The chemical problem on this SET domain-containing protein from Hyphomicrobiales is a mixed surface, built largely from loops, where aromatic rings lie among charged side chains and exposed backbone groups. A binder has to cover the greasy parts while finding partners for the polar groups it buries. All structures and binding outcomes here come from computation, and none has been measured.

The target sequence is: MVDKVFDRSSVVYVRNVPRKGRGVFANIPFKIGDVIERAPTWGFDEVQANLIDRTALFEYYFVRHDRNLKLDCMTGYIVFGFISIVNHSPDPNAEIRWADEDSGAWASIIAIKDIKVDEEITHRYTNISAYPDAIKFVK

The starting design, a helical minibinder of 86 residues, is: SEIRRRLRRLLGEFVDQYPDPHFEPIARRFREALYDHHREVPLTRERIEEVILRFLRVVVPNPADRRIFRRWLRRNRGRFEAIFGL

Structure prediction before any mutation:
Amino acid sequence: MVDKVFDRSSVVYVRNVPRKGRGVFANIPFKIGDVIERAPTWGFDEVQANLIDRTALFEYYFVRHDRNLKLDCMTGYIVFGFISIVNHSPDPNAEIRWADEDSGAWASIIAIKDIKVDEEITHRYTNISAYPDAIKFVK
Amino acid sequence: SEIRRRLRRLLGEFVDQYPDPHFEPIARRFREALYDHHREVPLTRERIEEVILRFLRVVVPNPADRRIFRRWLRRNRGRFEAIFGL
């Protein structure tokens, strides 16, 4: 028996995945296009990022490549939701979508395939060409 | 150069262990950035972790991918230090 940890809406659950840590799993079926979760975020600047990078949070925050240019975009975002726990797959069943609103930046995880109950929810950054080809470390 | 060749070989091992083609361009971008940085500002034992983390932040913006790559780099930290003479 798998030891499930439910959210308040009971649509996903968390459990340990051997050798990978925790993962997020479907507790209901999802269809292509369904919003699995929509979560608020907290943005942080580069000074804060340099501190955060020394902690375990380095493995759980997002850097956005999705946006149109914004005047005050942050260096990174903590997502307050199951989205931050979702694991990578080379053949993912979900993707992350960002929305900027008056209340701040929001992250959603959207099914890109039909997902069955007990299937692990996974994602992958789908646009590898958006990754920078060259980087310069500024002192 | 010898450093660049050794980095390519080491990061090739990562790509071989995680045979998702997604990781090949990530590893390539990371090793090129690290090498280019070292040429301009030689790495030190004190700074190498900070430099790795900053390049990982840029090259791997998704935390799920970053967990995979960061954990491999951590297990192989001594080999990176040896390549740079640290």

Each round makes a substitution in the working design, the best so far, and is judged against it.

The first round, p.Arg66Val in binder helix 4, is predicted to bind much more weakly. The arginine lies against target Phe58 and Tyr61 and hydrogen-bonds to their backbones. Valine is short and cannot donate such bonds, which may be why the variant finds no reliable placement on the target.

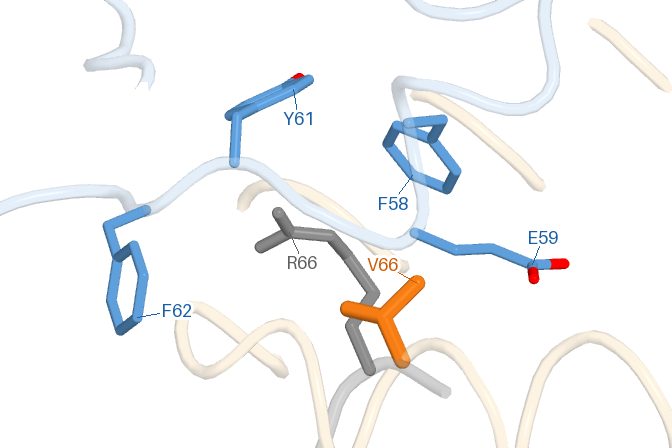
The p.Arg66Val site near target Phe58, Glu59, Tyr61 and Phe62, with the old side chain gray, the new one orange and target residues blue. Each close-up shows one of several predicted models, with close polar atoms joined by dashes; the text counts only contacts that most of the models share.

With p.Leu53Ser in helix 3, predicted binding weakens. Leucine touches target Asp53 and Phe58, whereas serine reaches only Phe58, and a salt bridge from binder Arg74 to target Glu59 also disappears. A small hydroxyl is probably a poor replacement for hydrocarbon beside that ring.

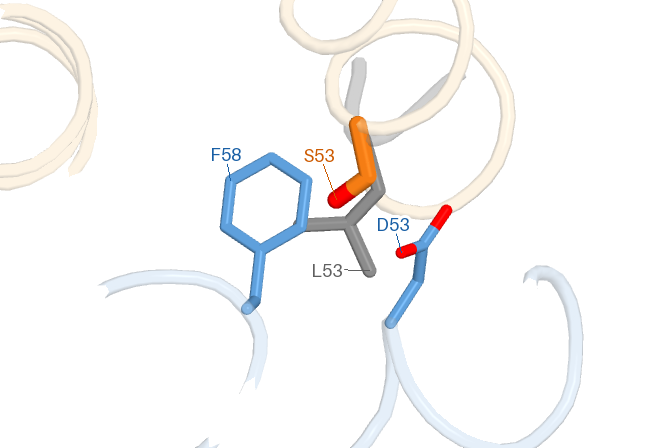
The p.Leu53Ser site with target Asp53 and Phe58.

The substitution p.Asn62Tyr, in the loop before helix 4, is predicted to bind much more tightly. Asparagine hydrogen-bonds to target His123 and touches Tyr125. Tyrosine nestles among target Phe62, Ile96, His123 and Tyr125 and hydrogen-bonds to Trp98. It appears to fill a largely aromatic pocket while satisfying a polar group there. This becomes the working design.

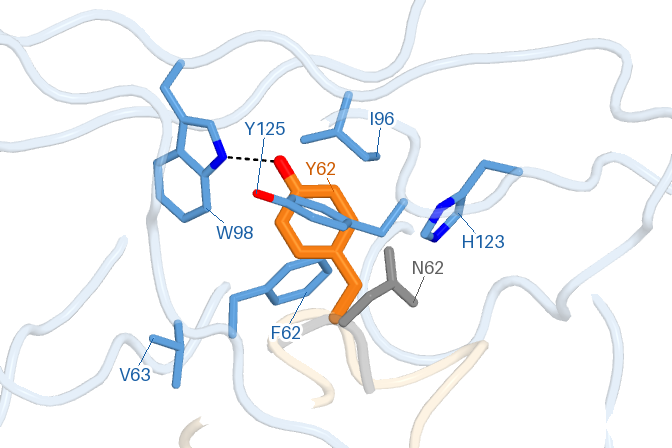
The p.Asn62Tyr site with target Phe62, Ile96, Trp98, His123 and Tyr125.

At the same position, p.Tyr62Lys gives far weaker predicted binding. The modelled complex is too uncertain to read new contacts from, but lysine plausibly fails to replace the ring while bringing a charge into a greasy pocket. Tyrosine stays.

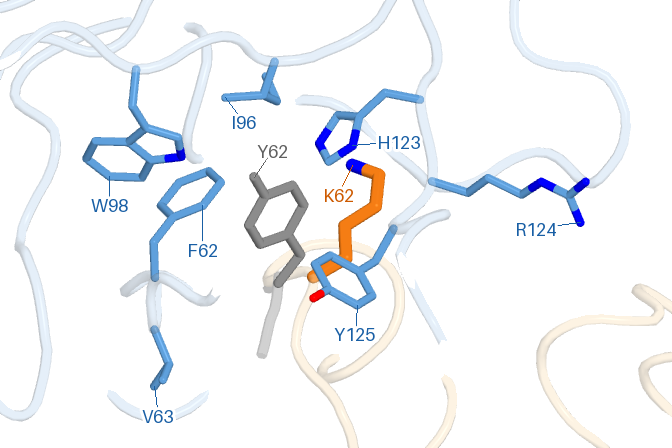
The p.Tyr62Lys variant laid onto the earlier design's pose, with target Phe62, Ile96, Trp98, His123 and Tyr125.

Next, p.Asp65Glu in helix 4 is predicted to bind more tightly. In the working design, aspartate touches target Arg124 and hydrogen-bonds to the Tyr125 backbone. Glutamate keeps that bond, adds one to target His88, and rests against His88 and Tyr125. The extra methylene seems to let it span both. The substitution is carried forward.

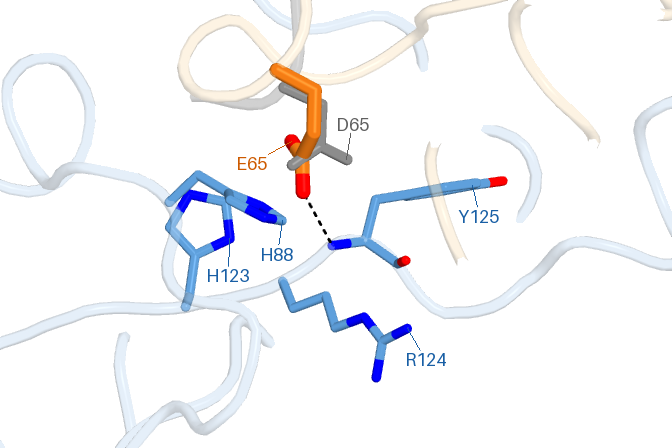
The p.Asp65Glu site with target His88, Arg124 and Tyr125.

For p.Asp20Asn, in the loop before helix 2, the prediction is much weaker binding. Aspartate hydrogen-bonds to target His88, touches Pro90 and forms a salt bridge with Arg124. Asparagine bonds to target His88 and Tyr125 but loses the other contacts, and binder His22 also leaves target Arg124. Neutral hydrogen bonds apparently cannot replace the charge pair.

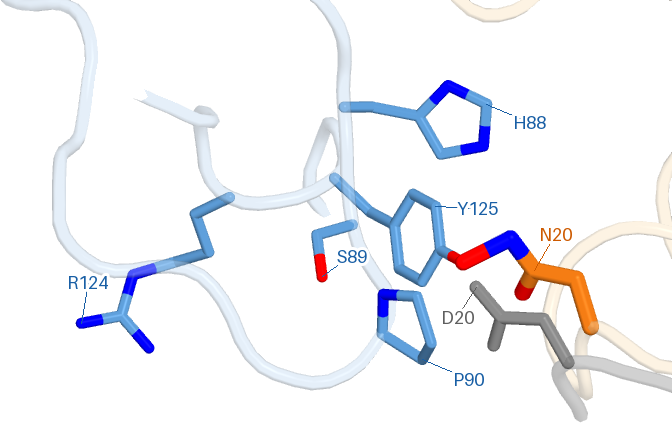
The p.Asp20Asn site with target His88, Pro90, Arg124 and Tyr125.

The loop substitution p.Pro61Gly leaves predicted binding about the same. Proline touches target Val63, His65, Tyr125 and Tyr131, while glycine retains only the backbone hydrogen bond to Val63. That bond may matter more than the ring, or new contacts from binder helix 2 to target Ile128 and Tyr131 may compensate. The working design keeps proline.

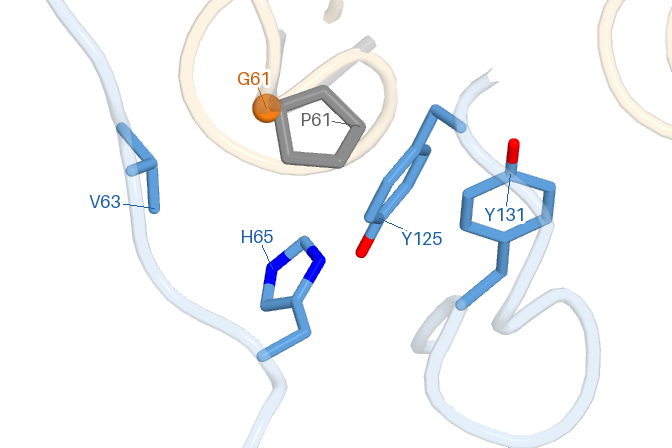
The p.Pro61Gly site with target Val63, His65, Tyr125 and Tyr131.

With p.Ala64Leu in helix 4, the binder is predicted to bind far more weakly. The alanine methyl sits against target Asn87 and His88, and the leucine variant has no dependable docked arrangement. The likeliest reading is that a larger side chain has no room here.

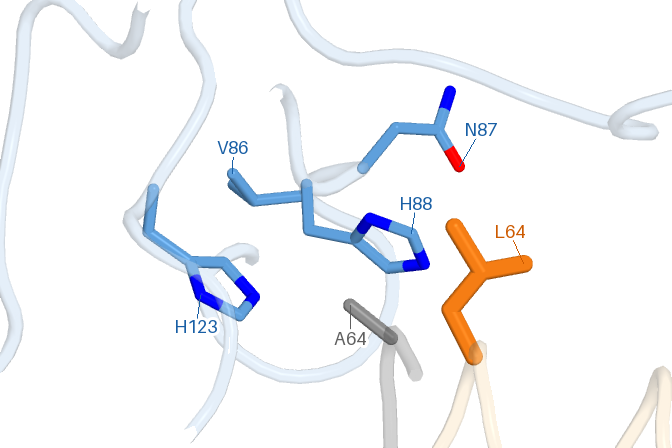
The p.Ala64Leu site with target Val86, Asn87, His88 and His123.

Its neighbour's substitution, p.Pro63Ala, sharply weakens predicted binding. Proline, at the start of helix 4, meets target Tyr60, Tyr61 and Phe62. Alanine still touches Tyr60 and Phe62 and gains a backbone bond to Tyr61, while binder Arg67 loses its bond to target Asn87. These modest shifts hardly explain so large a drop; proline's rigidity may help position the helix.

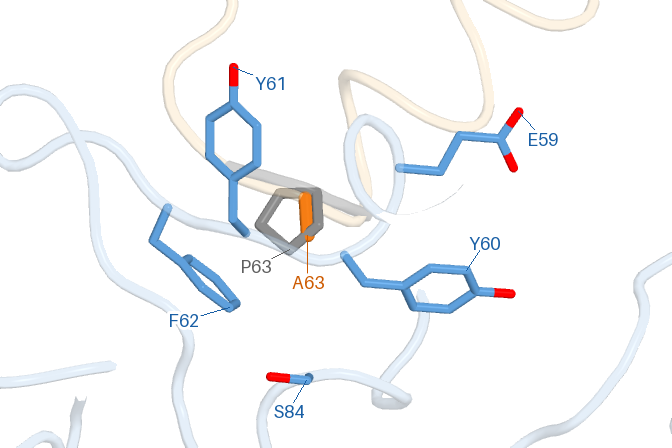
The p.Pro63Ala site with target Tyr60, Tyr61 and Phe62.

The variant p.Glu65Gln is predicted to bind more weakly. Glutamine keeps the bond to the target Tyr125 backbone and still touches His88, but no longer hydrogen-bonds to that histidine or lies against Tyr125. Taken with the aspartate result, this suggests that the position benefits from both length and negative charge, so glutamate remains.

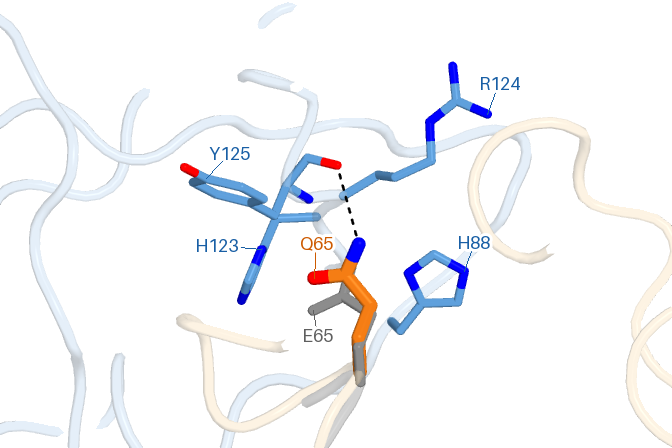
The p.Glu65Gln site with target His88, Arg124 and Tyr125.

In helix 2, p.Phe23Tyr brings a large loss of predicted binding. Phenylalanine rests on target His88, which tyrosine only grazes. Binder Asp20 also loses both its hydrogen bond to target His88 and its salt bridge to Arg124. The added hydroxyl seems to unsettle this whole polar cluster.

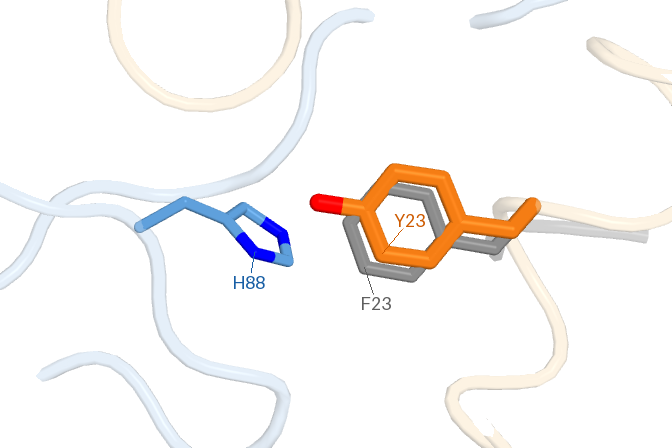
The p.Phe23Tyr site with target His88.

Tighter binding is predicted for p.Arg70His in helix 4. Both side chains touch target Phe58 and Glu59, but a hydrogen bond to Glu59 replaces the salt bridge. Elsewhere, binder Arg71 gains a bond to target Tyr60, and binder Pro25 and Glu50 reach target Ile128 and Phe137. The compact ring may ease crowding among the helix's arginines, though the local contacts alone do not explain the gain. Histidine joins the working design.

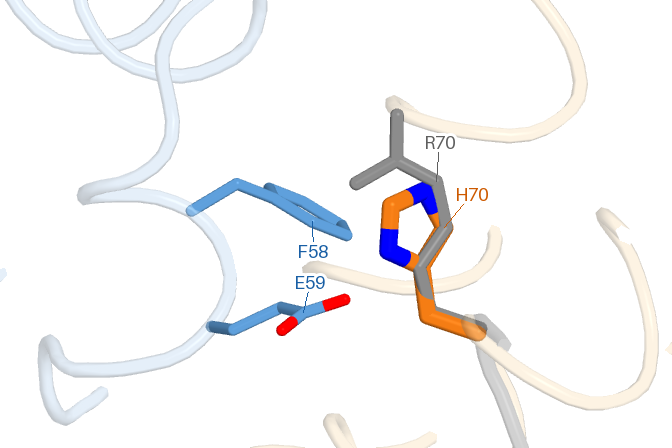
The p.Arg70His site with target Phe58 and Glu59.

Farther along helix 4, p.Ile83Val makes no appreciable difference to predicted binding. Neither side chain makes lasting contact with the target, so losing a methyl group presumably goes unnoticed at the interface. Isoleucine is retained.

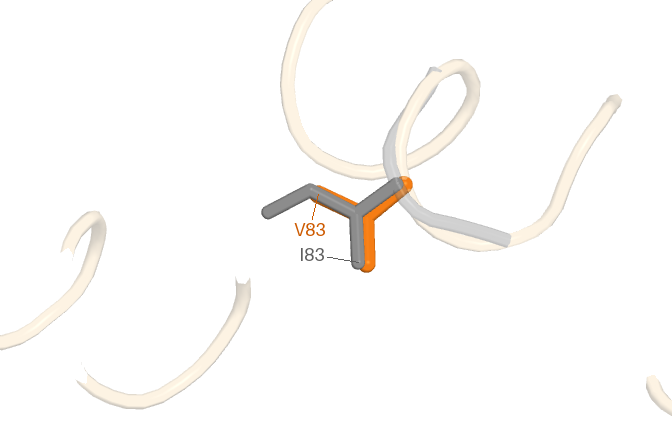
The p.Ile83Val site, with no target residue near enough to draw.

The helix 4 substitution p.Arg67Leu is predicted to bind much more weakly. Arginine hydrogen-bonds to the backbones of target Glu59, Ser84, Ile85 and Val86, bonds to Asn87, and lies along Glu59 and Tyr60. Leucine merely touches Glu59, and nearby binder residues lose contacts too. The guanidinium probably anchors the helix in a nest of carbonyls that hydrocarbon cannot satisfy.

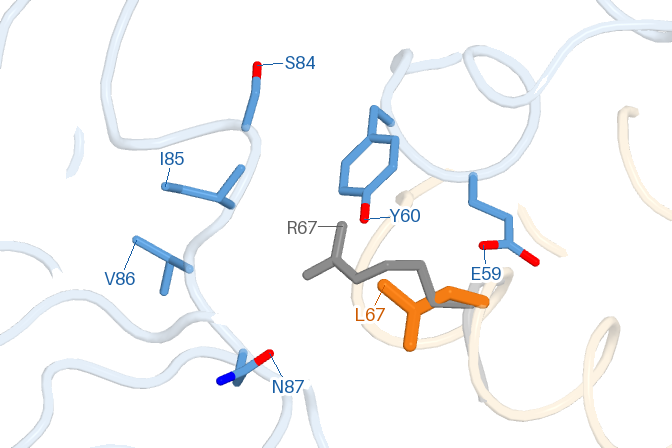
The p.Arg67Leu site with target Glu59, Tyr60, Ser84, Ile85, Val86 and Asn87.

Back in the loop, p.Tyr62Arg makes predicted binding far weaker. Arginine still touches target Phe62, Ile96 and His123 and bonds to the Arg124 backbone, but gives up the Trp98 bond and the Tyr125 contact. Salt bridges from binder Asp20 and Arg57 to target Arg124 and Glu46 also vanish. Together with asparagine and lysine, this points to a pocket suited to a large neutral ring.

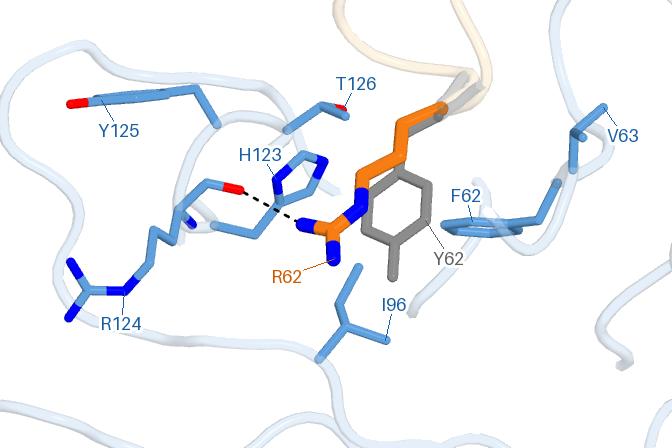
The p.Tyr62Arg site with target Phe62, Ile96, His123, Arg124 and Tyr125.

With p.Glu40Gln in helix 2, predicted binding is essentially unchanged. A salt bridge to target Lys136 gives way to contact with Phe137. Either the exchange is even or this peripheral charge pair contributes little. Glutamate stays.

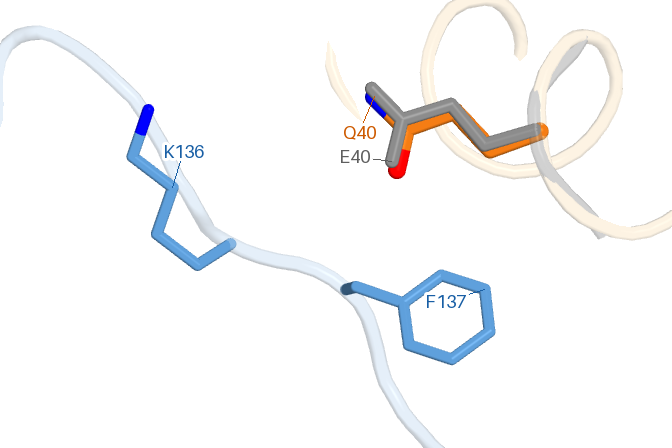
The p.Glu40Gln site with target Lys136 and Phe137.

The best design overall is p.Asn62Tyr + p.Asp65Glu + p.Arg70His, which has a confidently modelled interface and is predicted to bind much more tightly than the start.

Its sequence is: SEIRRRLRRLLGEFVDQYPDPHFEPIARRFREALYDHHREVPLTRERIEEVILRFLRVVVPYPAERRIFHRWLRRNRGRFEAIFGL

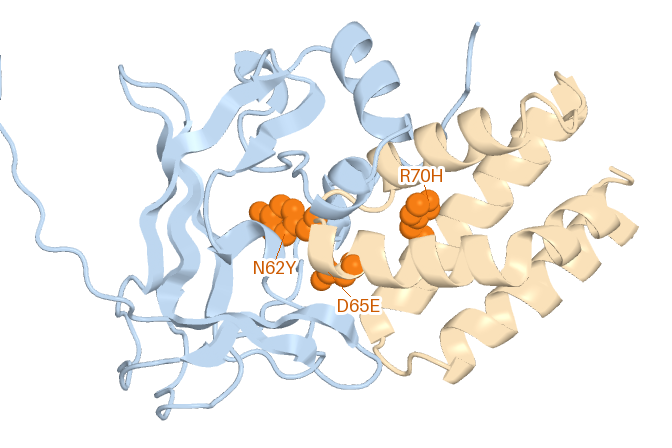
The whole final complex, with the target pale blue, the binder pale orange and side chains that differ from the start as orange spheres.

The predictions favor an interface centred on binder positions 62 to 67. They call for tyrosine at 62, filling the pocket by target Phe62 and Trp98, then proline at 63 and a small residue such as alanine at 64. Glutamate at 65 spans target His88 and Tyr125, and arginines at 66 and 67 satisfy the target's exposed backbone. Around this core, they favor aspartate at 20 opposite target Arg124, phenylalanine at 23 against target His88, and leucine at 53 and histidine at 70 beside target Phe58. Binder positions 40, 61 and 83 tolerate the substitutions tried.

The changes to avoid, on these predictions, are a positive charge at binder position 62, bulk at 64, loss of the proline at 63, aliphatic replacements for the arginines at 66 and 67, amides for the acids at 20 and 65, and hydroxyl-bearing replacements at 23 and 53.